Single-residue changes in a minibinder against ALG13

The target was the UDP-N-acetylglucosamine transferase subunit ALG13 from Agaricomycetes.

Target sequence: MSSDSKCVFVTVGSTKFDALVAAVLSNDVFESLKKTGFDRLVIQCGNSKVPLSPRIWNDEILLDTPINGISTSIWRFKKSLKDNYAAADLVIGHAGSGTIIEVLRMGRKLIAVPNETLLHNHQAELAEALDTSGYLIASPVSDLAEAIQQAMSKDFERFPEYDGSKFSRILDEEMGFI

Starting binder sequence: GLTPVEQKNVRFAARKKDLFKLYYAAEAEKAATPVGSPRWLELERMIKEASDEIDLFAYVIFNS

Predicted structure:
């Protein structure tokens, strides 16, 4: 018997991402989570719709409530998500660059889900490139159940620590091209 | 004319250029903005968002 709880943390950041919240509360995703041994689900939903019965969700907060055999918490915003990232065995997030960097640099497994409502969808292209580089799984909402299975069996490349000199060189090169 | 790979590379180059323009403009305006003002805080957020995306570009493999 494992001595540790296995937790998935879902975040939409400051965005409204109804499709992601609906998908992670679907039967298919719950079955996938159970198959991979998850017993705790935490959803930071922001201003997104939460498609649960009004008897369960009252638009404020849900804490440690069993849903389909998984202890589930749902809340809108917190000052910092660092503790949630640190406690998670898997993060499923919107594909914002700040979220990606923070999760990867904490060494957590990440499924990045682009929000298809974005014009020019640079978010999706960048997430796909990071997937190709081996740092994360980029997944549409429709594929989340399979992405969870893949994420828990994949050996991800370690994301490098912040290198201020590399960042400074990029800026210096751009300024020098005048 | 361009292949799908070449088109993607053009879009990424354009995005990188836009990010640097946004980064430089926001830094310059912040330097002339009262520290802690609502606008200064907005500029801080904009700079962080741009720099996060610029940081990711340093680690992405675009040639496939």

All structures and binding outcomes described here were predicted by computer, and none was measured in an experiment.

Round 1 made the change R15T in the binder's first helix, and the predicted effect was negative. Arg15 had rested against the target's His122, while the threonine variant could not be placed reliably. A short, branched side chain may have lacked the reach of arginine. The starting design remained the running best.

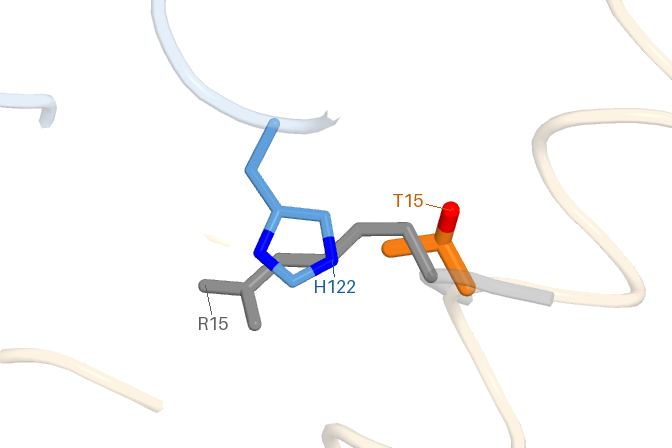
R15T beside the target's His122, with the old side chain in gray, the new one in orange and the target in blue. Each close-up shows one of several predicted models, with close polar atoms joined by dashes; some don't hold up in repeat predictions, and the text doesn't count them.

In round 2, V60Y in the binder's second helix was expected to hurt and was dropped. Val60 had fitted against Leu126, Ala129 and Leu130, a nonpolar patch on a target helix. The variant's position was uncertain, so it is only an inference that tyrosine was too bulky there.

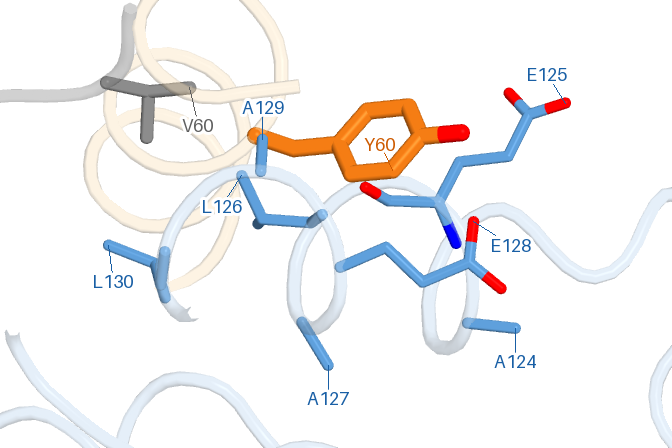
V60Y laid onto the earlier design's pose, with target residues Ala124 through Leu130.

Round 3 tried D55Q in the second helix, and the modelled interaction got stronger. Asp55 had lain against the target's Ile101 and Tyr162 and formed a salt bridge with Arg105. Glutamine kept these neighbours, now hydrogen bonding to Arg105, and also reached the target's Phe167. A longer, neutral side chain probably suited the largely nonpolar surroundings while still offering arginine a partner. This variant became the running best.

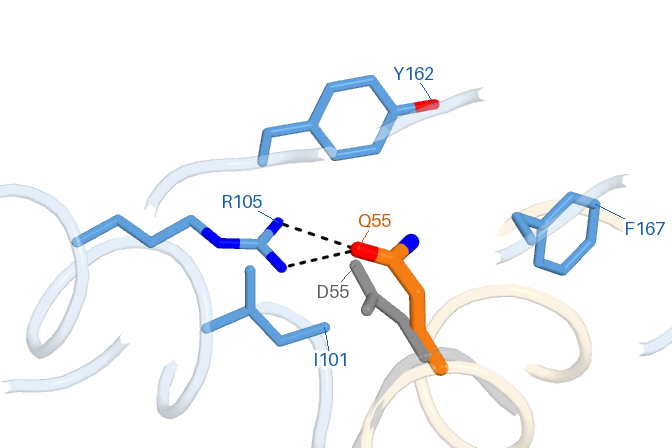
D55Q among the target's Ile101, Arg105, Tyr162 and Phe167.

With I54V, one position earlier, the round 4 variant came out behind in the prediction. Both side chains touched the target's Phe167, but valine is a carbon smaller and may have covered the ring less well. New contacts from binder Phe57 to target Leu126 and from binder Tyr59 to the backbone of target Pro160 evidently did not compensate, and Ile54 stayed.

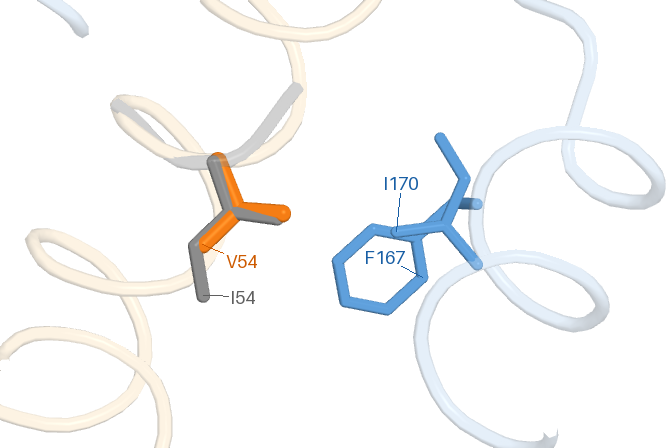
I54V with the target's Phe167 and Ile170.

Round 5 returned to position 55 with Q55I, which was predicted to bind more weakly. Isoleucine still met the target's Ile101, Tyr162 and Phe167 but could not hydrogen bond to Arg105. Other contacts shifted too, with binder Leu56 leaving target Phe159. Together with round 3, this suggested that the site rewarded nonpolar contact combined with a polar tip. Gln55 was retained.

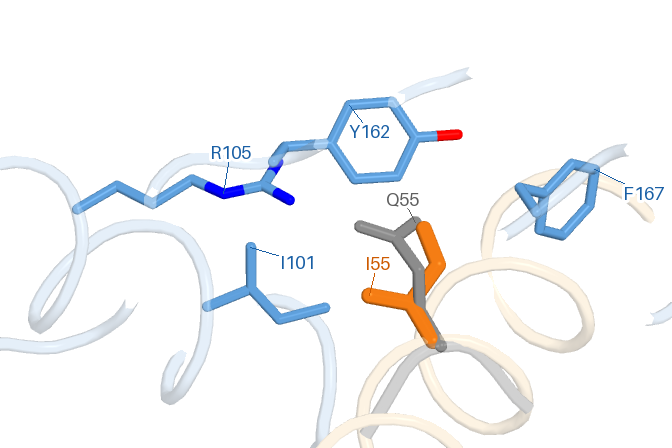
Q55I surrounded by target residues Ile101, Arg105, Tyr162 and Phe167.

D52P, in round 6, had a strongly negative predicted effect and was discarded. Asp52, in the second helix, had sat against the target's Ser97, Gly98 and Ile101, and no dependable arrangement emerged with proline. Proline lacks the backbone amide hydrogen that a helix uses, so it may have distorted this stretch of the binder.

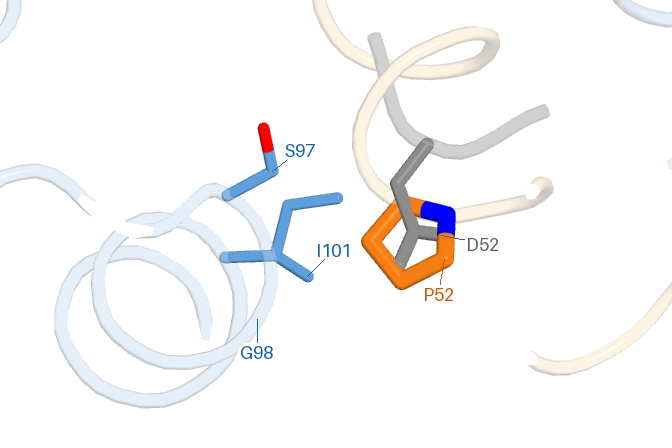
D52P near the target's Ser97, Gly98 and Ile101.

Round 7 brought F20V to the first helix, a change expected to help. Phe20 had leaned on the target's Ile170, Leu171 and Glu174. Valine kept the latter two and exchanged Ile170 for Met175, while binder Tyr59 gained a hydrogen bond to the backbone of target Asp163. The smaller nonpolar residue may have let the binder settle more comfortably. The running best now carried D55Q and F20V.

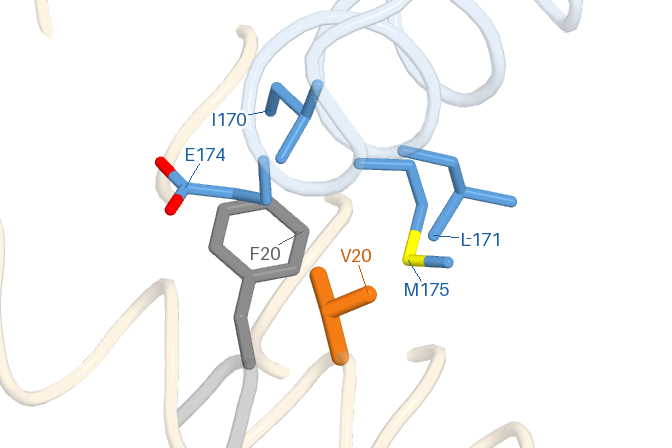
F20V against target residues Ile170, Leu171, Glu174 and Met175.

In round 8, E53N in the second helix left the prediction about the same. Glu53 had touched the target's Leu126, whereas asparagine hydrogen bonded to its Ser97. Binder Arg15 gained a salt bridge with target Glu125, but binder Ile54, Ala58 and Tyr59 lost contacts. The gains and losses plausibly cancelled, and the change was not kept.

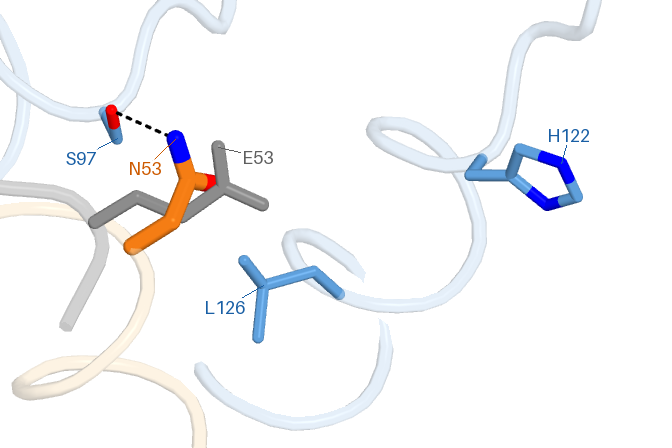
E53N with the target's Ser97, His122 and Leu126.

Round 9 tested D52G, and the modelled interaction got much weaker. Where aspartate had nestled against the target's Ser97, Gly98 and Ile101, glycine only grazed Ser97 and Ile101. Glycine and proline both remove the aspartate side chain and both tend to destabilize helices, so either lost contact or a poorer helix could explain the two results. Asp52 stayed.

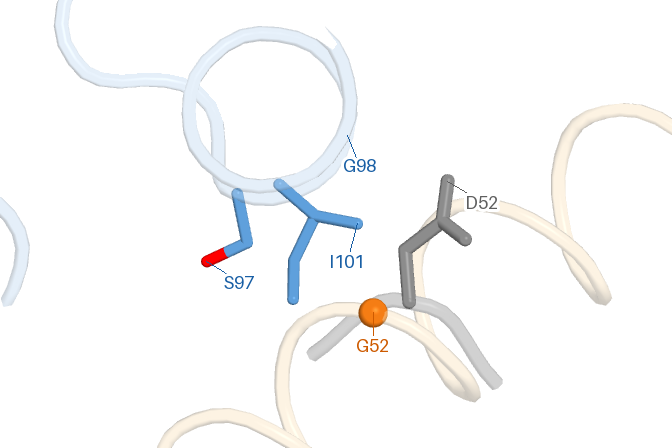
D52G facing target residues Ser97, Gly98 and Ile101.

The predicted effect of F12H, made in the first helix in round 10, was roughly neutral. Phe12 had spanned the target's Glu125, Leu126 and Ala129, and histidine kept only Glu125. Binder Arg15 also lost a hydrogen bond to target His122. The contacts did not explain why these losses cost so little. The running best kept Phe12.

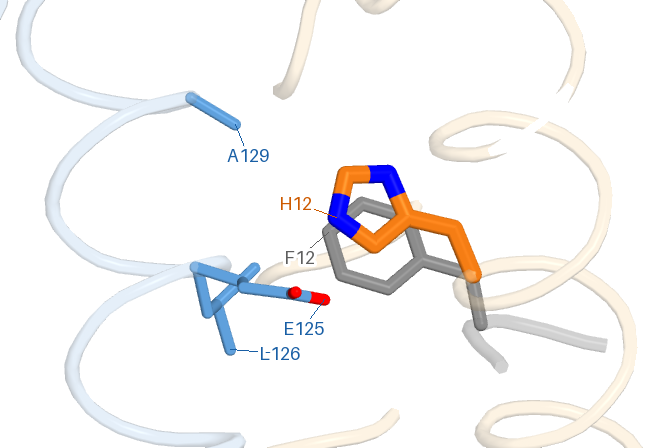
F12H alongside the target's Glu125, Leu126 and Ala129.

Round 11 introduced Y59K in the second helix, and the variant came out far behind in the prediction. Tyr59 had rested on the target's Phe159 and Pro160 and hydrogen bonded to the backbone of Glu161 and Asp163 in the same loop. The lysine variant had no trustworthy placement and was set aside. A flexible, charged chain was probably a poor substitute for a flat ring on this surface.

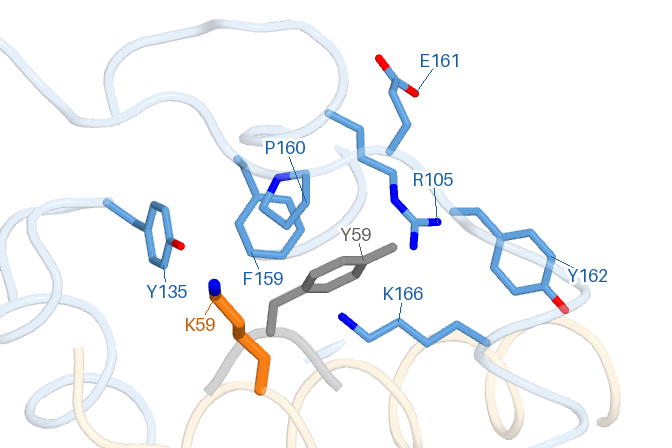
Y59K with target residues including Tyr135, Phe159, Pro160 and Glu161.

In round 12, the binder with F57L in its second helix was predicted to bind more tightly. Both residues touched the target's Leu126. Nearby, binder Ala58 moved from target Lys166 to Ile170, while binder Glu53 and Ile54 lost contact with target Leu126 and Ile170, respectively. These shifts offered no clear explanation, though the compact, helix-favoring leucine may have fitted more easily. F57L joined the running best.

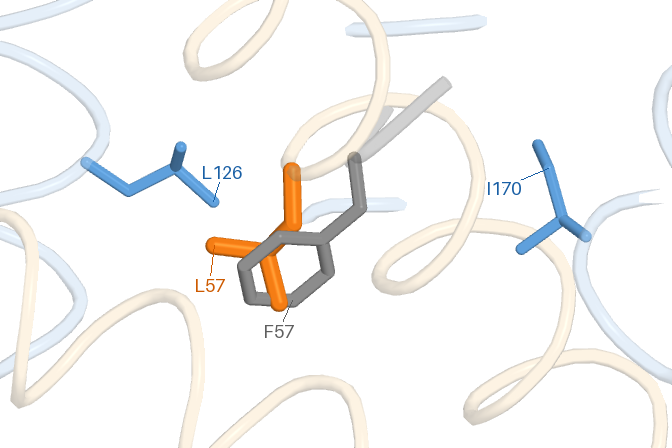
F57L near the target's Leu126 and Ile170.

V60W, the change in round 13, was expected to hurt a great deal. Valine had contacted the target's Leu126, Ala129 and Leu130. Tryptophan met only Ala129, adding a hydrogen bond to its backbone, and binder Tyr59 lost touch with target Lys166. As with tyrosine in round 2, a large ring seemed unable to sit where valine did, and the new hydrogen bond did not make up for it. Val60 was kept.

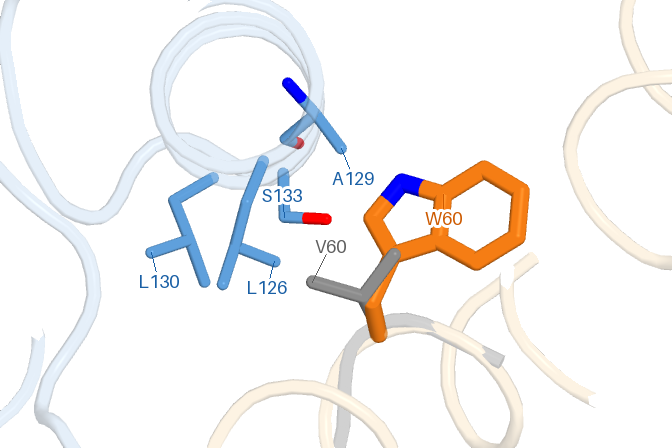
V60W beside target residues Leu126, Ala129, Leu130 and Ser133.

Round 14 tried Y59H, and the predicted effect was positive. In the running best, Tyr59 had contacted the target's Phe159, Pro160 and Lys166. Histidine gave up Lys166, held the other two, and both touched and hydrogen bonded to the target's Tyr135. Set beside the lysine result, this suggested that a ring mattered here, and that a smaller one with polar nitrogens could reach a useful partner. Y59H was carried forward.

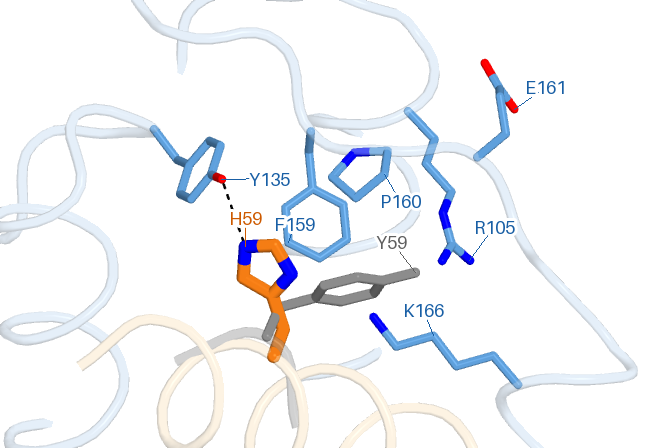
Y59H with target residues including Tyr135, Phe159, Pro160 and Lys166.

With L57W in round 15, the modelled interaction became far weaker. Leucine had touched just Leu126 on the target, while tryptophan spread over Glu125, Leu126 and Ala129. Binder Phe12 lost exactly those partners, so the large ring apparently displaced a neighbour. Since F12H had shed some of the same contacts harmlessly, crowding between the binder's helices may have mattered more than the loss itself. Leu57 remained.

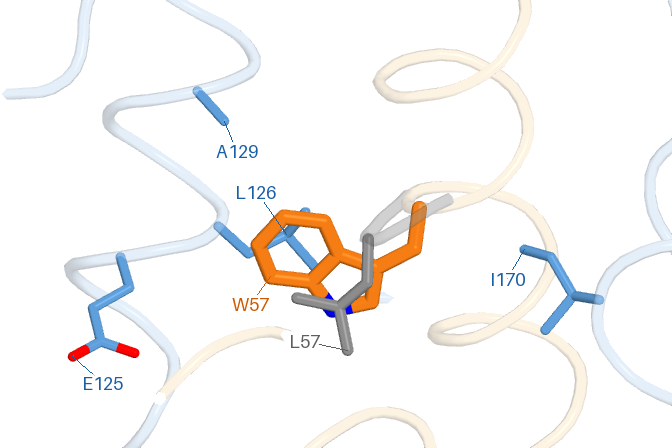
L57W among the target's Glu125, Leu126, Ala129 and Ile170.

Round 16 placed S51K in the second helix, and the variant came out about level in the prediction. Lysine preserved serine's contact with the target's Phe167 and also lay along its Tyr162, forming a hydrogen bond. The cost of ordering a long, flexible side chain may have offset that gain. The change was not adopted.

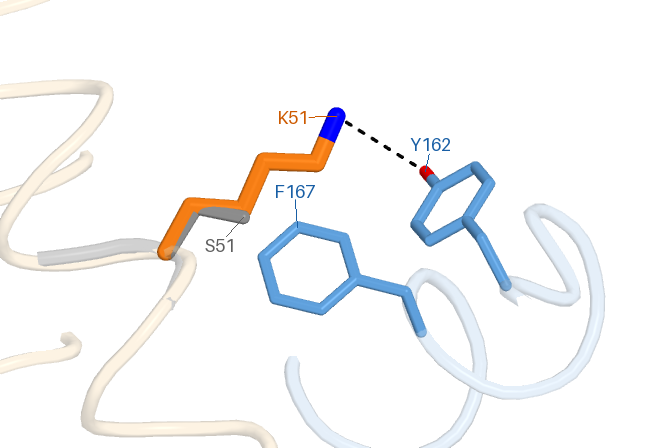
S51K next to target residues Tyr162 and Phe167.

In round 17, the variant with L56K in the second helix was predicted to bind much more weakly. Leu56 had been surrounded by the target's Ser97, Ile100, Ile101, Leu126, Leu130 and Phe159, and with lysine the binder's position could not be established. Burying a charge in such a nonpolar pocket was the likely problem. The running best was unchanged.

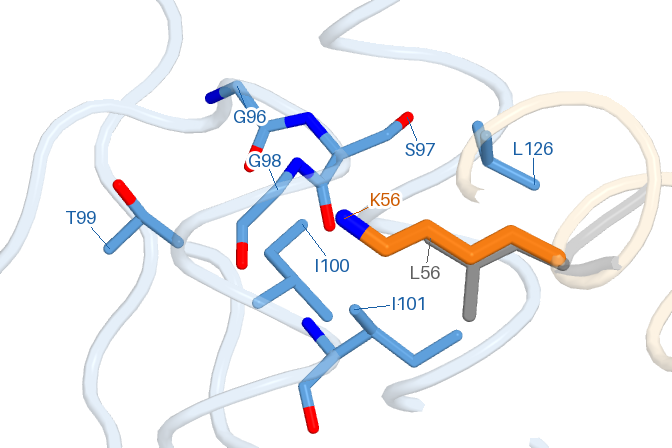
L56K laid onto the earlier design's pose, with target residues Gly96 through Ile101 and Leu126.

The best design overall combined F20V, D55Q, F57L and Y59H. It came out far ahead of the starting design in the prediction, and its interface was modelled with confidence.

Final binder sequence: GLTPVEQKNVRFAARKKDLVKLYYAAEAEKAATPVGSPRWLELERMIKEASDEIQLLAHVIFNS

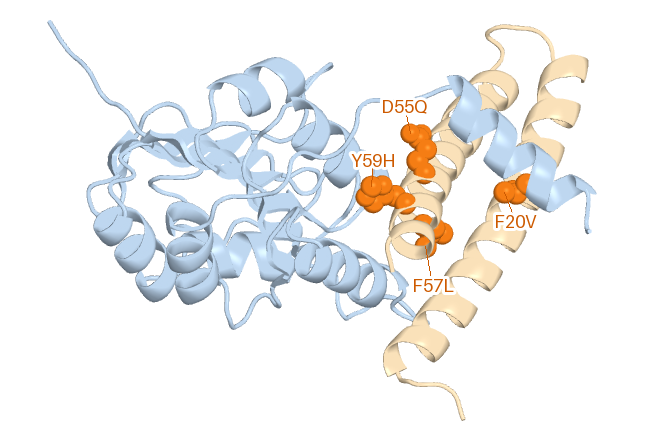
The whole final complex, with the target in pale blue, the binder in pale orange and the side chains that differ from the start as orange spheres.

For this target, the predictions favored an interface carried mainly by the binder's second helix. Its core was aliphatic: Leu56 in the nonpolar pocket, a small Val60 against target Leu126, Ala129 and Leu130, and Ile54 on target Phe167. At binder position 57, leucine was preferred to either aromatic residue. Around that core, the predictions favored Asp52 against target Ser97, Gly98 and Ile101, a neutral, polar Gln55 reaching target Arg105, and a hydrogen-bonding ring at position 59, best supplied by histidine beside target Tyr135.

On the binder's first helix, they favored the long Arg15 at target His122 and a compact Val20 against target Leu171 and Met175. Binder Arg11 and Lys16 formed salt bridges with target Glu125 and Glu174, and binder Tyr23 and Tyr24 covered the area around target Leu171, but none of these was varied. Binder positions 12, 51 and 53 each tolerated the one alternative tried. The changes to avoid most, according to the predictions, were proline or glycine at 52, lysine at 56 or 59, and tryptophan at 57 or 60.